The target was a transglutaminase-like superfamily protein from Bacillales. Its binding site lay toward the C-terminal end, where strands bearing nonpolar side chains were bordered by loops and a helix carrying charged ones.

Target sequence: MNAPKQILEVWHKFDAFPMETLTKAWYYDQSSDRQRSVALMKEHRERYGTSGNCFDLAIWLIDEFKQAGIEAYAIGEGFGTEEAHAAVCALDEQGRRYFCDLGDQWIEPILMDFMPDEYRGEALSGFITGGRIKLNNQGSNHLSFTWVRPNGKTSSQVFDLTPVVLQDLIAAGEHSQSLLRNALVEMRVPMENAVHWEYDGGRSFISSNQELITESPLHHIEDWAQRIYKMTGIQPDVSVAALKKYRQIATAKP

The starting design, a 65-residue minibinder: MKTLNEVLEELKKEFKVIKKKHGSDEDIIAEARAAFRKKFKKHLGLTPEMSEIFIKSFIKYYLHQ

A model of the two together, with the target as the first chain:
């Protein structure tokens, strides 16, 4: 079920990359609503420690796969809506598909084109934070994912695996750039039982498979910017500008 | 000021030293907890409770590597 070495070498370049919506708020007034190029994303990360949202991360990951000679393309659903999500499919040398999802902060890619001798439907550890995952085929272009929590509760999601052309991914990213709704930072710490740190609209928490601790609230944007820096490396000036932008939008709401 | 990833990289190195000092997992875990809590508090302002979430996962993953 684990990806081959070549796919993992590319994937692990992103181990320190949170999914975050601070960059898009910080960048919004600098370049209208255009999707950042990979070159610009790399420059921003070098200078400011920024990462990106699920569209930024998917675009960047696809480019890194291509640079490594690995076939890769976008998959996703709900483009143009608030529920939009993007992930990446990468192919091994046999043309089998691996699900690669930086937007949801997966720990590792997972084989989608498994044979019965490779996987029999058992719950797998080491792929997601806060639980185990089960896969089930739902036809040629659909795959069911079942999240199994430590308390035994389950939830399921069926993903449409139909390839998304790069132009459509970029257009979805540009649409997402205009959706300055919530300041979110989600960061996995990849280990067997990964730890997750999350900031969400003035609250933060640390979680694992069986524990969640809500942190004491901070009262000033500058304090949040320092906290975000400590957890993620995002430069405080970026976070201050982003959080002020989100505050402006919230107070201007009709 | 150090980030979480910088602290974790330092702790990986320190954990290798701690593992070599002790003949039992119990002694390794006890020393690692104390050292990790100190660094998490100093650099990241984590309470012992918050630190324990990271420490449990770290030890589980690295103890037998």
């Amino acid at each position: 079920m684990n990806a081959p070495k070549q796919i993992l070498e590319v994937w692990h370049k992103f181990d320190a990359f949170p999914m975050e919506t601070l960059t898009k708020a910080w960048y919004y007034d600098q370049s209208s609503d255009r999707q950042r190029s990979v070159a610009l994303m790399k420059e921003h990360r070098e200078r400011y420690g920024t990462s990106g949202n699920c569209f930024d991360l998917a675009i960047w990951l696809i480019d890194e796969f291509k640079q490594a000679g690995i076939e890769a393309y976008a998959i996703g659903e709900g483009f143009g809506t608030e529920e939009a999500h993007a992930a990446v499919c990468a192919l091994d040398e046999q043309g089998r598909r691996y699900f690669c999802d930086l937007g949801d902060q997966w720990i590792e890619p997972i084989l989608m084109d498994f044979m019965p001798d490779e996987y029999r439907g058992e719950a797998l550890s080491g792929f997601i934070t806060g639980g185990r995952i089960k896969l089930n085929n739902q036809g040629s272009n659909h795959l069911s994912f079942t999240w199994v929590r430590p308390n035994g509760k389950t939830s399921s999601q069926v993903f449409d695996l139909t390839p998304v052309v790069l132009q459509d991914l970029i257009a979805a990213g540009e649409h997402s750039q205009s959706l300055l709704r919530n300041a979110l930072v989600e960061m996995r710490v990849p280990m067997e039982n990964a730890v997750h740190w999350e900031y969400d609209g003035g609250r933060s928490f640390i979680s694992s498979n069986q524990e969640l601790i809500t942190e004491s609230p901070l009262h000033h944007i500058e304090d949040w910017a320092q906290r975000i820096y400590k957890m993620t490396g995002i430069q405080p000036d970026v976070s201050v500008a982003a959080l002020k932008k989100y505050r402006q939008i919230a107070t201007a709401k009709p | 000021m150090k980030t979480l990833n910088e602290v974790l990289e330092e702790l990986k190195k320190e954990f290798k030293v701690i593992k070599k000092k002790h003949g039992s997992d119990e002694d390794i875990i006890a020393e690692a907890r104390a050292a990790f809590r100190k660094k998490f508090k100093k650099h990241l302002g984590l309470t012992p409770e918050m630190s324990e979430i990271f420490i449990k996962s770290f030890i589980k993953y690295y103890l037998h590597q």

Nothing here was measured: the structures were predicted, and every statement about binding was inferred from them.

In the starting model, the binder's third helix lay across target Met191, Val195, Ile206 and Ile213, and its Lys56 formed a salt bridge with target Glu211. Binder Leu4 and Leu44, from the first and second helices, met the target helix around Lys230. Each variant below made one substitution in the working design, meaning the best binder so far, and was compared with it.

## Thr3 to Asn

Changing binder Thr3 to Asn left predicted affinity about the same. In this N-terminal loop, threonine had rested against target Tyr229. Asparagine leaned on target Lys230 instead, while binder Met1 lost its contact with that lysine. The exchange seemed to be an even one, and Thr3 stayed.

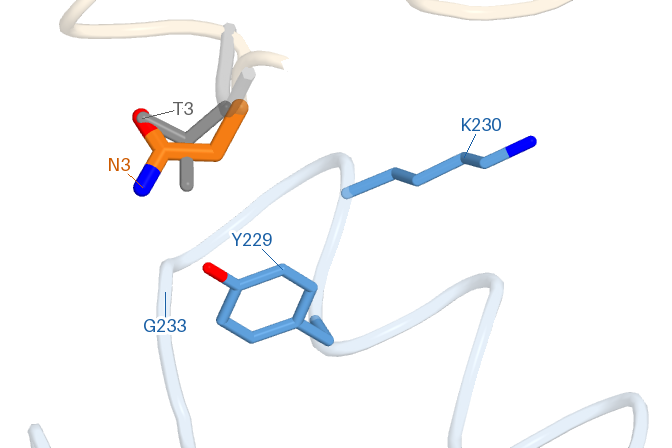
Binder Thr3 to Asn, with the old side chain in gray, the new one in orange, and target Tyr229, Lys230 and Gly233 in blue. Throughout, dashed lines are the polar contacts of just the one model drawn; only those that persist from model to model count as bonds in the text.

## Tyr62 to Trp

The predicted effect of Tyr62 to Trp, in the binder's third helix, was neutral. Tyrosine had made no consistent contact with the target, and the larger tryptophan only grazed target Met191. Binder Phe58 picked up a contact with target Val189, but this brought no evident benefit, and the substitution was not kept.

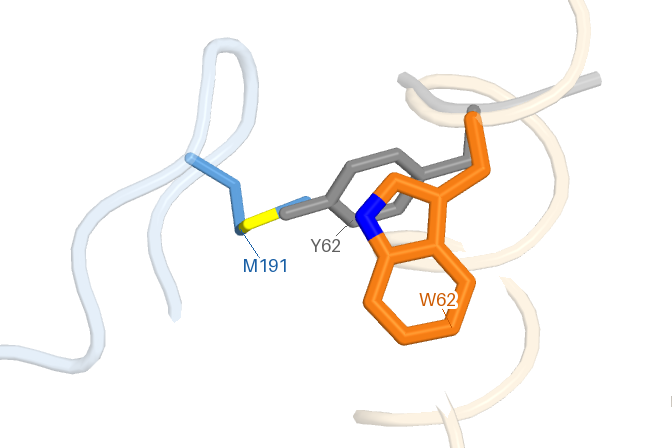
Binder Tyr62 to Trp, shown with target Met191.

## Phe54 to Lys

With Phe54 changed to Lys, the binder was far less likely to bind, by the model. The phenylalanine ring, on the third helix, had lain against target Val195 and Ile206, and the lysine variant could not be placed reliably on the target. Burying a charge against nonpolar side chains costs it favorable interactions with water, which probably explained the loss.

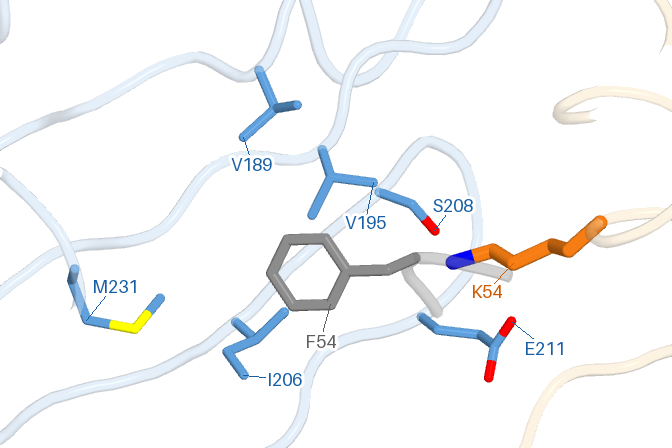
Binder Phe54 to Lys, superimposed on the earlier design's pose, with target Val189, Val195, Ile206, Ser208, Glu211 and Met231.

## Phe54 to His

Substituting His for binder Phe54 was expected to hurt severely. The model found no dependable binding arrangement, so there were no new contacts to interpret. Histidine is flat and aromatic, but smaller and much more polar than phenylalanine. A ring alone was apparently not enough for target Val195 and Ile206, and Phe54 was retained.

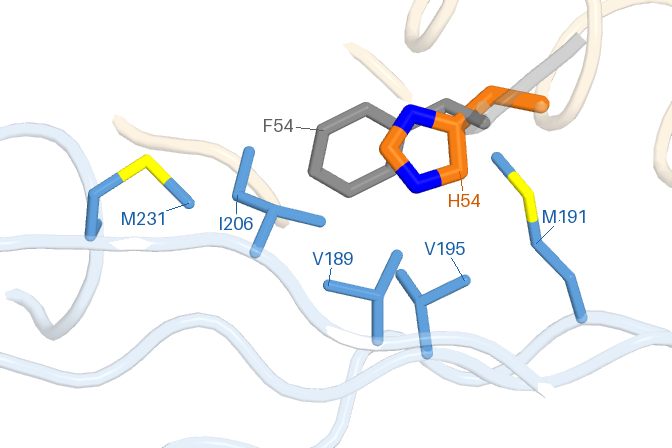
Binder Phe54 to His, among target Val189, Met191, Val195, Ile206 and Met231.

## Ser57 to Thr

Ser57 to Thr, on the binder's third helix, made no appreciable difference to predicted affinity. Serine had touched target Met191 and hydrogen-bonded to the backbone of target Asn193. Threonine, with its extra methyl group, kept the first contact and reached target Val195, but gave up the hydrogen bond. Gain and loss may have cancelled, and the working design kept serine.

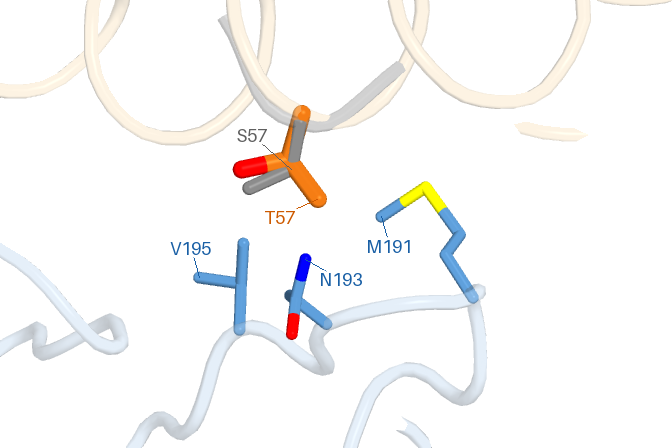
Binder Ser57 to Thr, beside target Met191, Asn193 and Val195.

## Leu44 to Phe

Predicted affinity was lower when Leu44, in the binder's second helix, became Phe. Both residues lay against target Lys230 and made a hydrogen bond from their backbone to target Arg227, so the contacts did not explain the decline. A rigid ring may have fitted this spot less comfortably than leucine, which stayed.

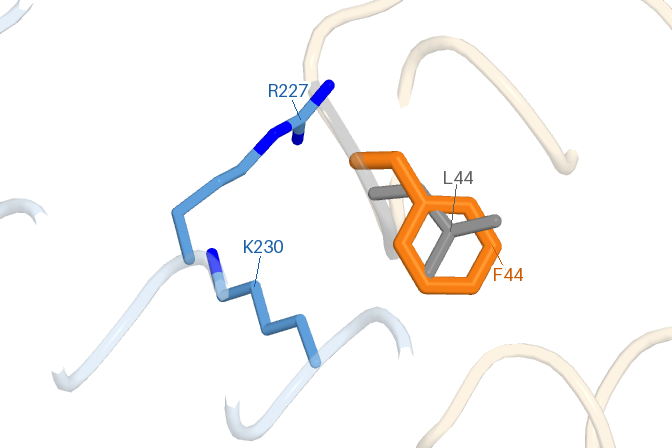
Binder Leu44 to Phe, next to target Arg227 and Lys230.

## Ile53 to Lys

Binder Ile53 to Lys had a strongly negative predicted effect. From the third helix, isoleucine had nestled among target Val195, Ile206, Glu211 and Ile213. Lysine instead touched and hydrogen-bonded to target Gln210, and the binder shifted on the target.

New contacts appeared, including binder Asn5 with target Ala16 and binder Phe54 with target Met191. However, binder Leu44, Met50 and Phe54 lost their packing against target Lys230, Glu215 and Ile206, respectively. Isoleucine seemed to be a nonpolar anchor that held the helix in position, and it was retained.

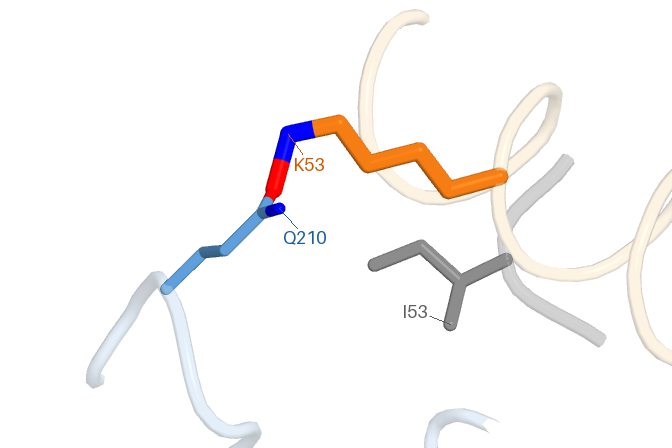
Binder Ile53 to Lys, with target Gln210 and the old binder superimposed on the new pose.

## Phe54 to Trp

The variant carrying Phe54 to Trp was less likely to bind, by the model, and was set aside. Tryptophan kept the contact with target Val195 and reached target Val189 and Met231, but no longer rested on target Ile206. The bulkier double ring may have been unable to sit where phenylalanine had. Reaching more of the target did not in itself make a better fit.

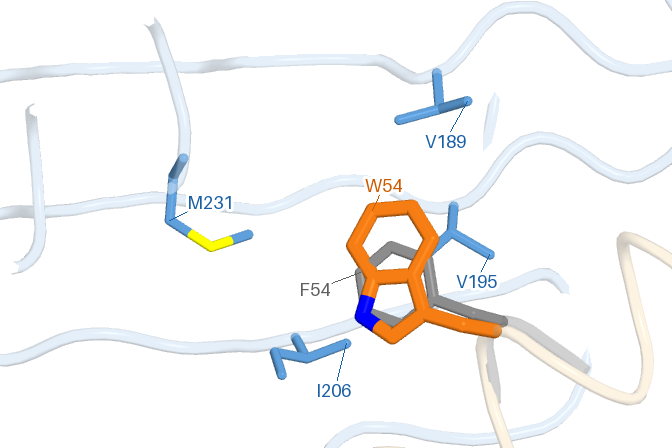
Binder Phe54 to Trp, with target Val189, Val195, Ile206 and Met231.

## Leu46 to Gln

Replacing binder Leu46 with Gln lowered predicted affinity sharply. This leucine, in the loop between the second and third helices, had only brushed target Ile206, Glu215 and Arg227, yet the variant had no trustworthy placement on the target. Such light contacts did not account for so large an effect. Leucine may have supported the loop's shape or sheltered the edge of the interface in a way that polar glutamine could not, and it stayed in the working design.

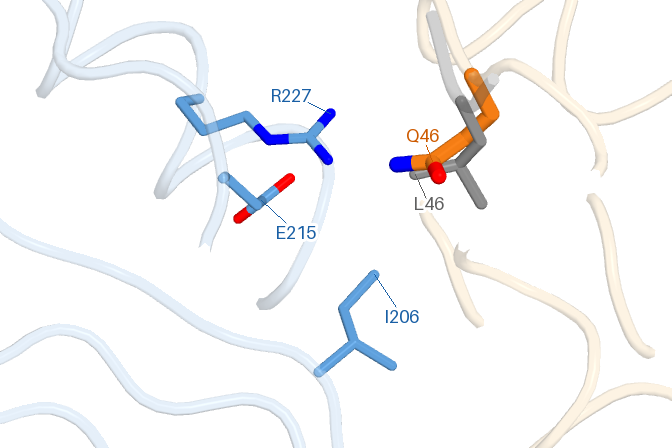
Binder Leu46 to Gln, overlaid on the earlier design's pose, with target Ile206, Glu215 and Arg227.

## Phe54 to Val

Phe54 to Val was expected to hurt the binder and was not adopted. Where the ring had sat against target Val195 and Ile206, valine scarcely reached either. It preserved the nonpolar character of the position but was probably too short to fill the space between the binder's helix and the target's strands.

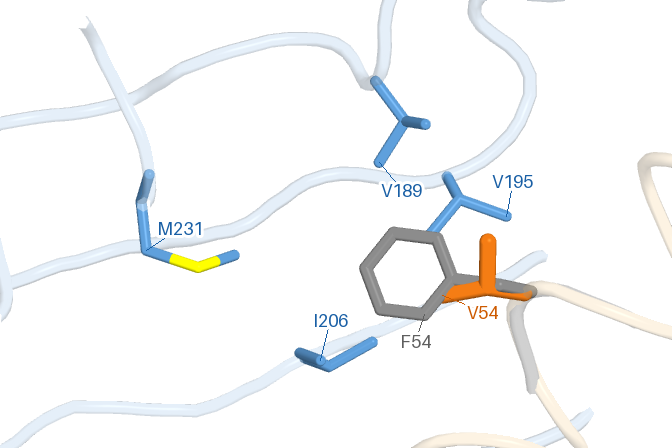
Binder Phe54 to Val, shown with target Val189, Val195, Ile206 and Met231.

## Leu44 to Tyr

The predicted effect of binder Leu44 to Tyr was large and negative. Leucine had lain against target Lys230 with its backbone bonded to target Arg227, whereas the tyrosine variant yielded no convincing complex. Together with the phenylalanine result, this suggested that aromatic bulk suited the position poorly and that a hydroxyl added to the difficulty.

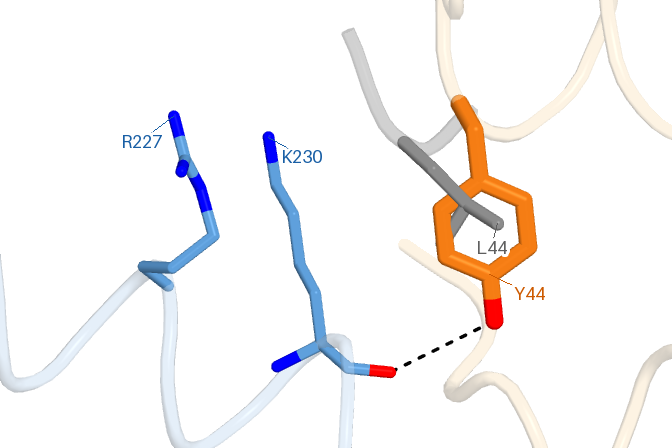
Binder Leu44 to Tyr, near target Arg227 and Lys230.

## Leu44 to Glu

Changing Leu44 to Glu made the binder much less likely to bind, by the model. An acid might have seemed a natural partner for target Arg227 and Lys230, but the model could not settle on a position for this variant. Leucine had probably been using the hydrocarbon stretch of the lysine side chain, a surface poorly matched to a carboxylate. The starting sequence remained the working design.

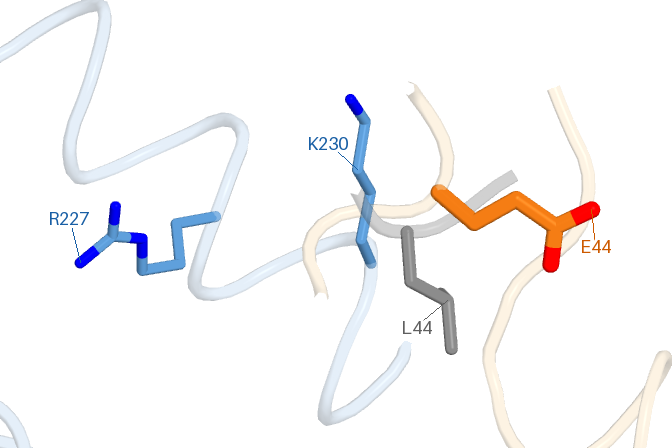
Binder Leu44 to Glu, with target Arg227 and Lys230.

## Met50 to Tyr

Met50 to Tyr, in the binder's third helix, gave lower predicted affinity and was dropped. Tyrosine preserved methionine's contacts with target Ile206, Ile213 and Glu215 and added a hydrogen bond to target Trp197. Binder Phe54 also gained a contact with target Met231, but the backbone of binder Leu44 lost its hydrogen bond to target Arg227. Making room for the ring may have cost more than the new interactions returned.

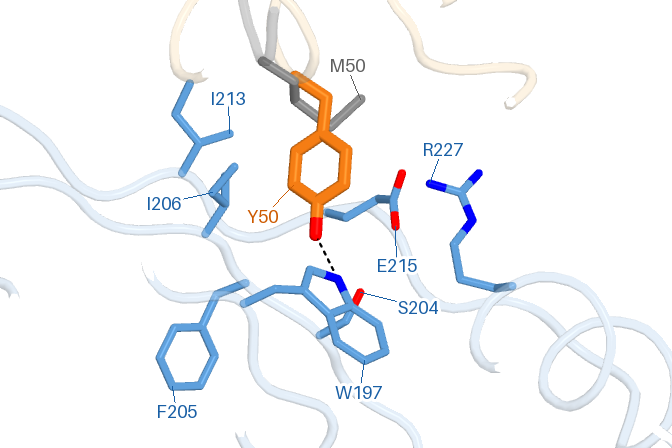
Binder Met50 to Tyr, with target residues including Trp197, Ile206, Ile213, Glu215 and Arg227.

## Met50 to Glu

Met50 to Glu gave higher predicted affinity, and this variant became the working design. Like methionine, glutamate lay against target Ile206, Ile213 and Glu215, and it also formed a salt bridge with target Arg227. Its carboxylate came close to the like charge of target Glu215, but the attraction apparently outweighed that repulsion. The contrast with binder position 44 was instructive: both positions were near the same arginine, yet only here was an acid favored.

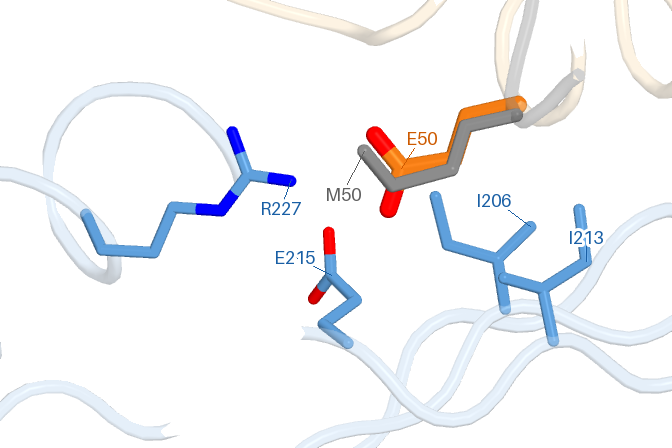
Binder Met50 to Glu, among target Ile206, Ile213, Glu215 and Arg227.

## Leu44 to Phe alongside Glu50

Made in the binder that now carried Glu50, Leu44 to Phe was expected to hurt badly. Phenylalanine again kept leucine's contact with target Lys230 and the backbone hydrogen bond to target Arg227. Binder Glu50, however, lost its salt bridge to that arginine and its packing against target Ile213 and Glu215. The ring seemed to disturb the neighboring interactions, which could explain why the penalty was greater than before. The working design kept Leu44 and Glu50.

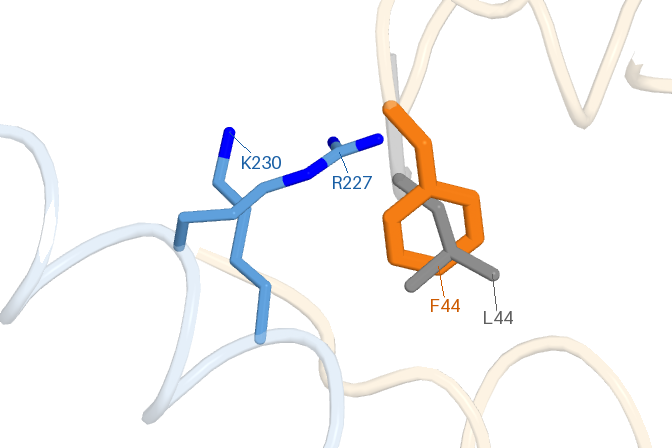
Binder Leu44 to Phe in the Glu50 design, with target Arg227 and Lys230.

## Tyr61 to Lys

With Tyr61 changed to Lys, the binder was about as likely to bind as before, by the model. Tyrosine, late in the third helix, had rested on target Met191 and Glu192. Lysine kept the methionine contact and hydrogen-bonded to the backbone of target Pro190, while binder Leu8 also reached target Met191. This loop seemed to accept either a ring or a long charged side chain, and the substitution was not carried forward.

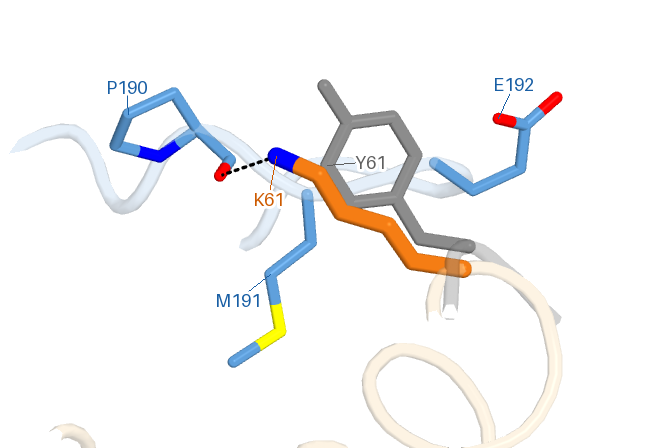
Binder Tyr61 to Lys, beside target Pro190, Met191 and Glu192.

## Asn5 to Gln

Asn5 to Gln, in the binder's first helix, was expected neither to help nor to hurt. Asparagine had only skimmed target Ala16 and Met187, and glutamine, longer by one methylene, settled against the alanine. So small a contact probably added little, and Asn5 stayed.

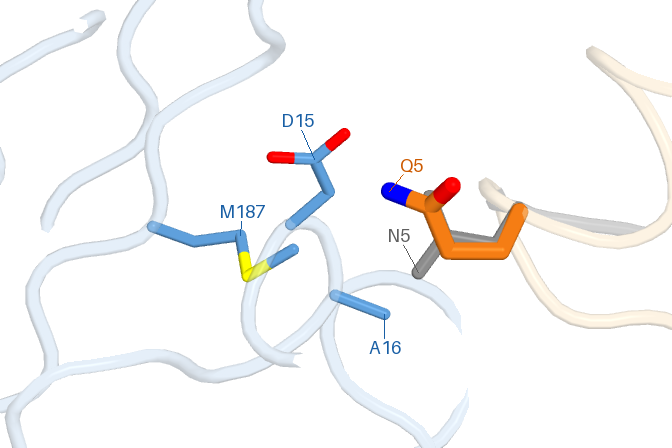
Binder Asn5 to Gln, with target Asp15, Ala16 and Met187.

## Phe54 to Tyr

The predicted effect of binder Phe54 to Tyr was positive, and the substitution joined Glu50 in the working design. Tyrosine held on to both target Val195 and Ile206 while extending to target Val189. Binder Leu8 also came against target Val189, and binder Ser57 exchanged a packing contact with target Asn193 for an additional hydrogen bond to it.

No hydrogen bond to the target was seen for the new hydroxyl, so the gain probably came from shape. Tyrosine kept the six-carbon ring and lengthened it slightly, without giving up target Ile206 as tryptophan had.

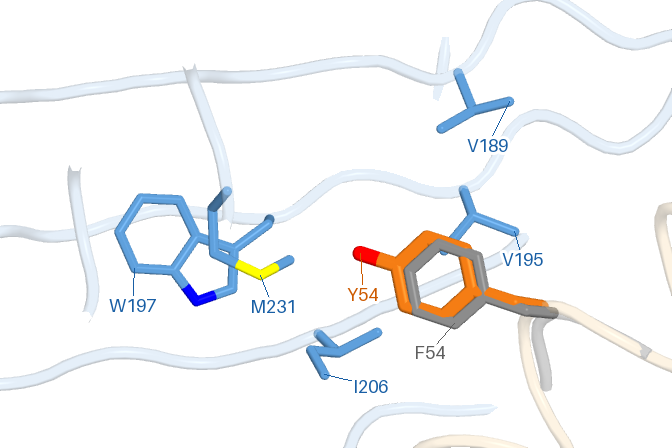
Binder Phe54 to Tyr, among target Val189, Val195, Trp197, Ile206 and Met231.

## What the predictions favored

The best design overall carried Met50 to Glu and Phe54 to Tyr. Its predicted affinity was far higher than that of the starting design, and its interface was modelled with confidence.

Final sequence: MKTLNEVLEELKKEFKVIKKKHGSDEDIIAEARAAFRKKFKKHLGLTPEESEIYIKSFIKYYLHQ

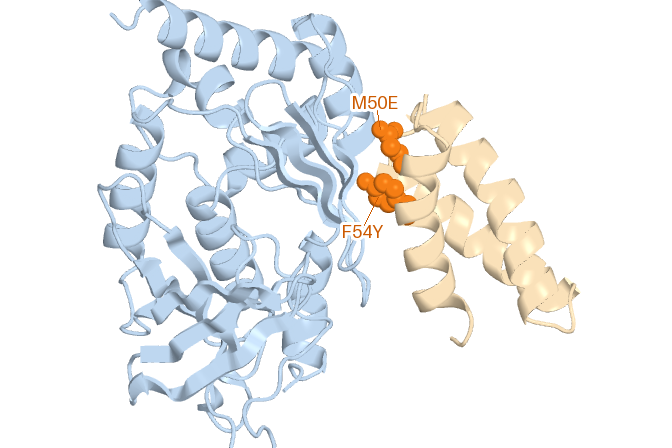
The whole final complex, with the target in pale blue, the binder in pale orange, and the substituted binder side chains Glu50 and Tyr54 as orange spheres.

The predictions favored a nonpolar center on the binder's third helix, facing target Val189, Val195, Ile206 and Ile213. Binder position 53 did far better with isoleucine than with lysine. Position 54 preferred a single six-membered aromatic ring, with tyrosine ahead of phenylalanine. Valine appeared too small there and tryptophan too bulky, while histidine and lysine fared worst.

Beside that center, binder position 50 favored glutamate over methionine, and methionine over tyrosine. Attraction to target Arg227 was a plausible reason, though an uncertain one, because the salt bridge was absent from the final model. Binder positions 44 and 46 favored their original leucines over every replacement tried.

Around the edge, the final model retained the backbone hydrogen bond between binder Leu4 and target Lys230 and the salt bridge between binder Lys56 and target Glu211, although neither binder position was varied. The substitutions tried at binder positions 3, 5, 57, 61 and 62 made little predicted difference. By the model, the things to avoid were a positive charge at binder position 53 or 54, aromatic bulk at 44 or 50, an acid at 44, and a polar side chain such as glutamine in place of Leu46.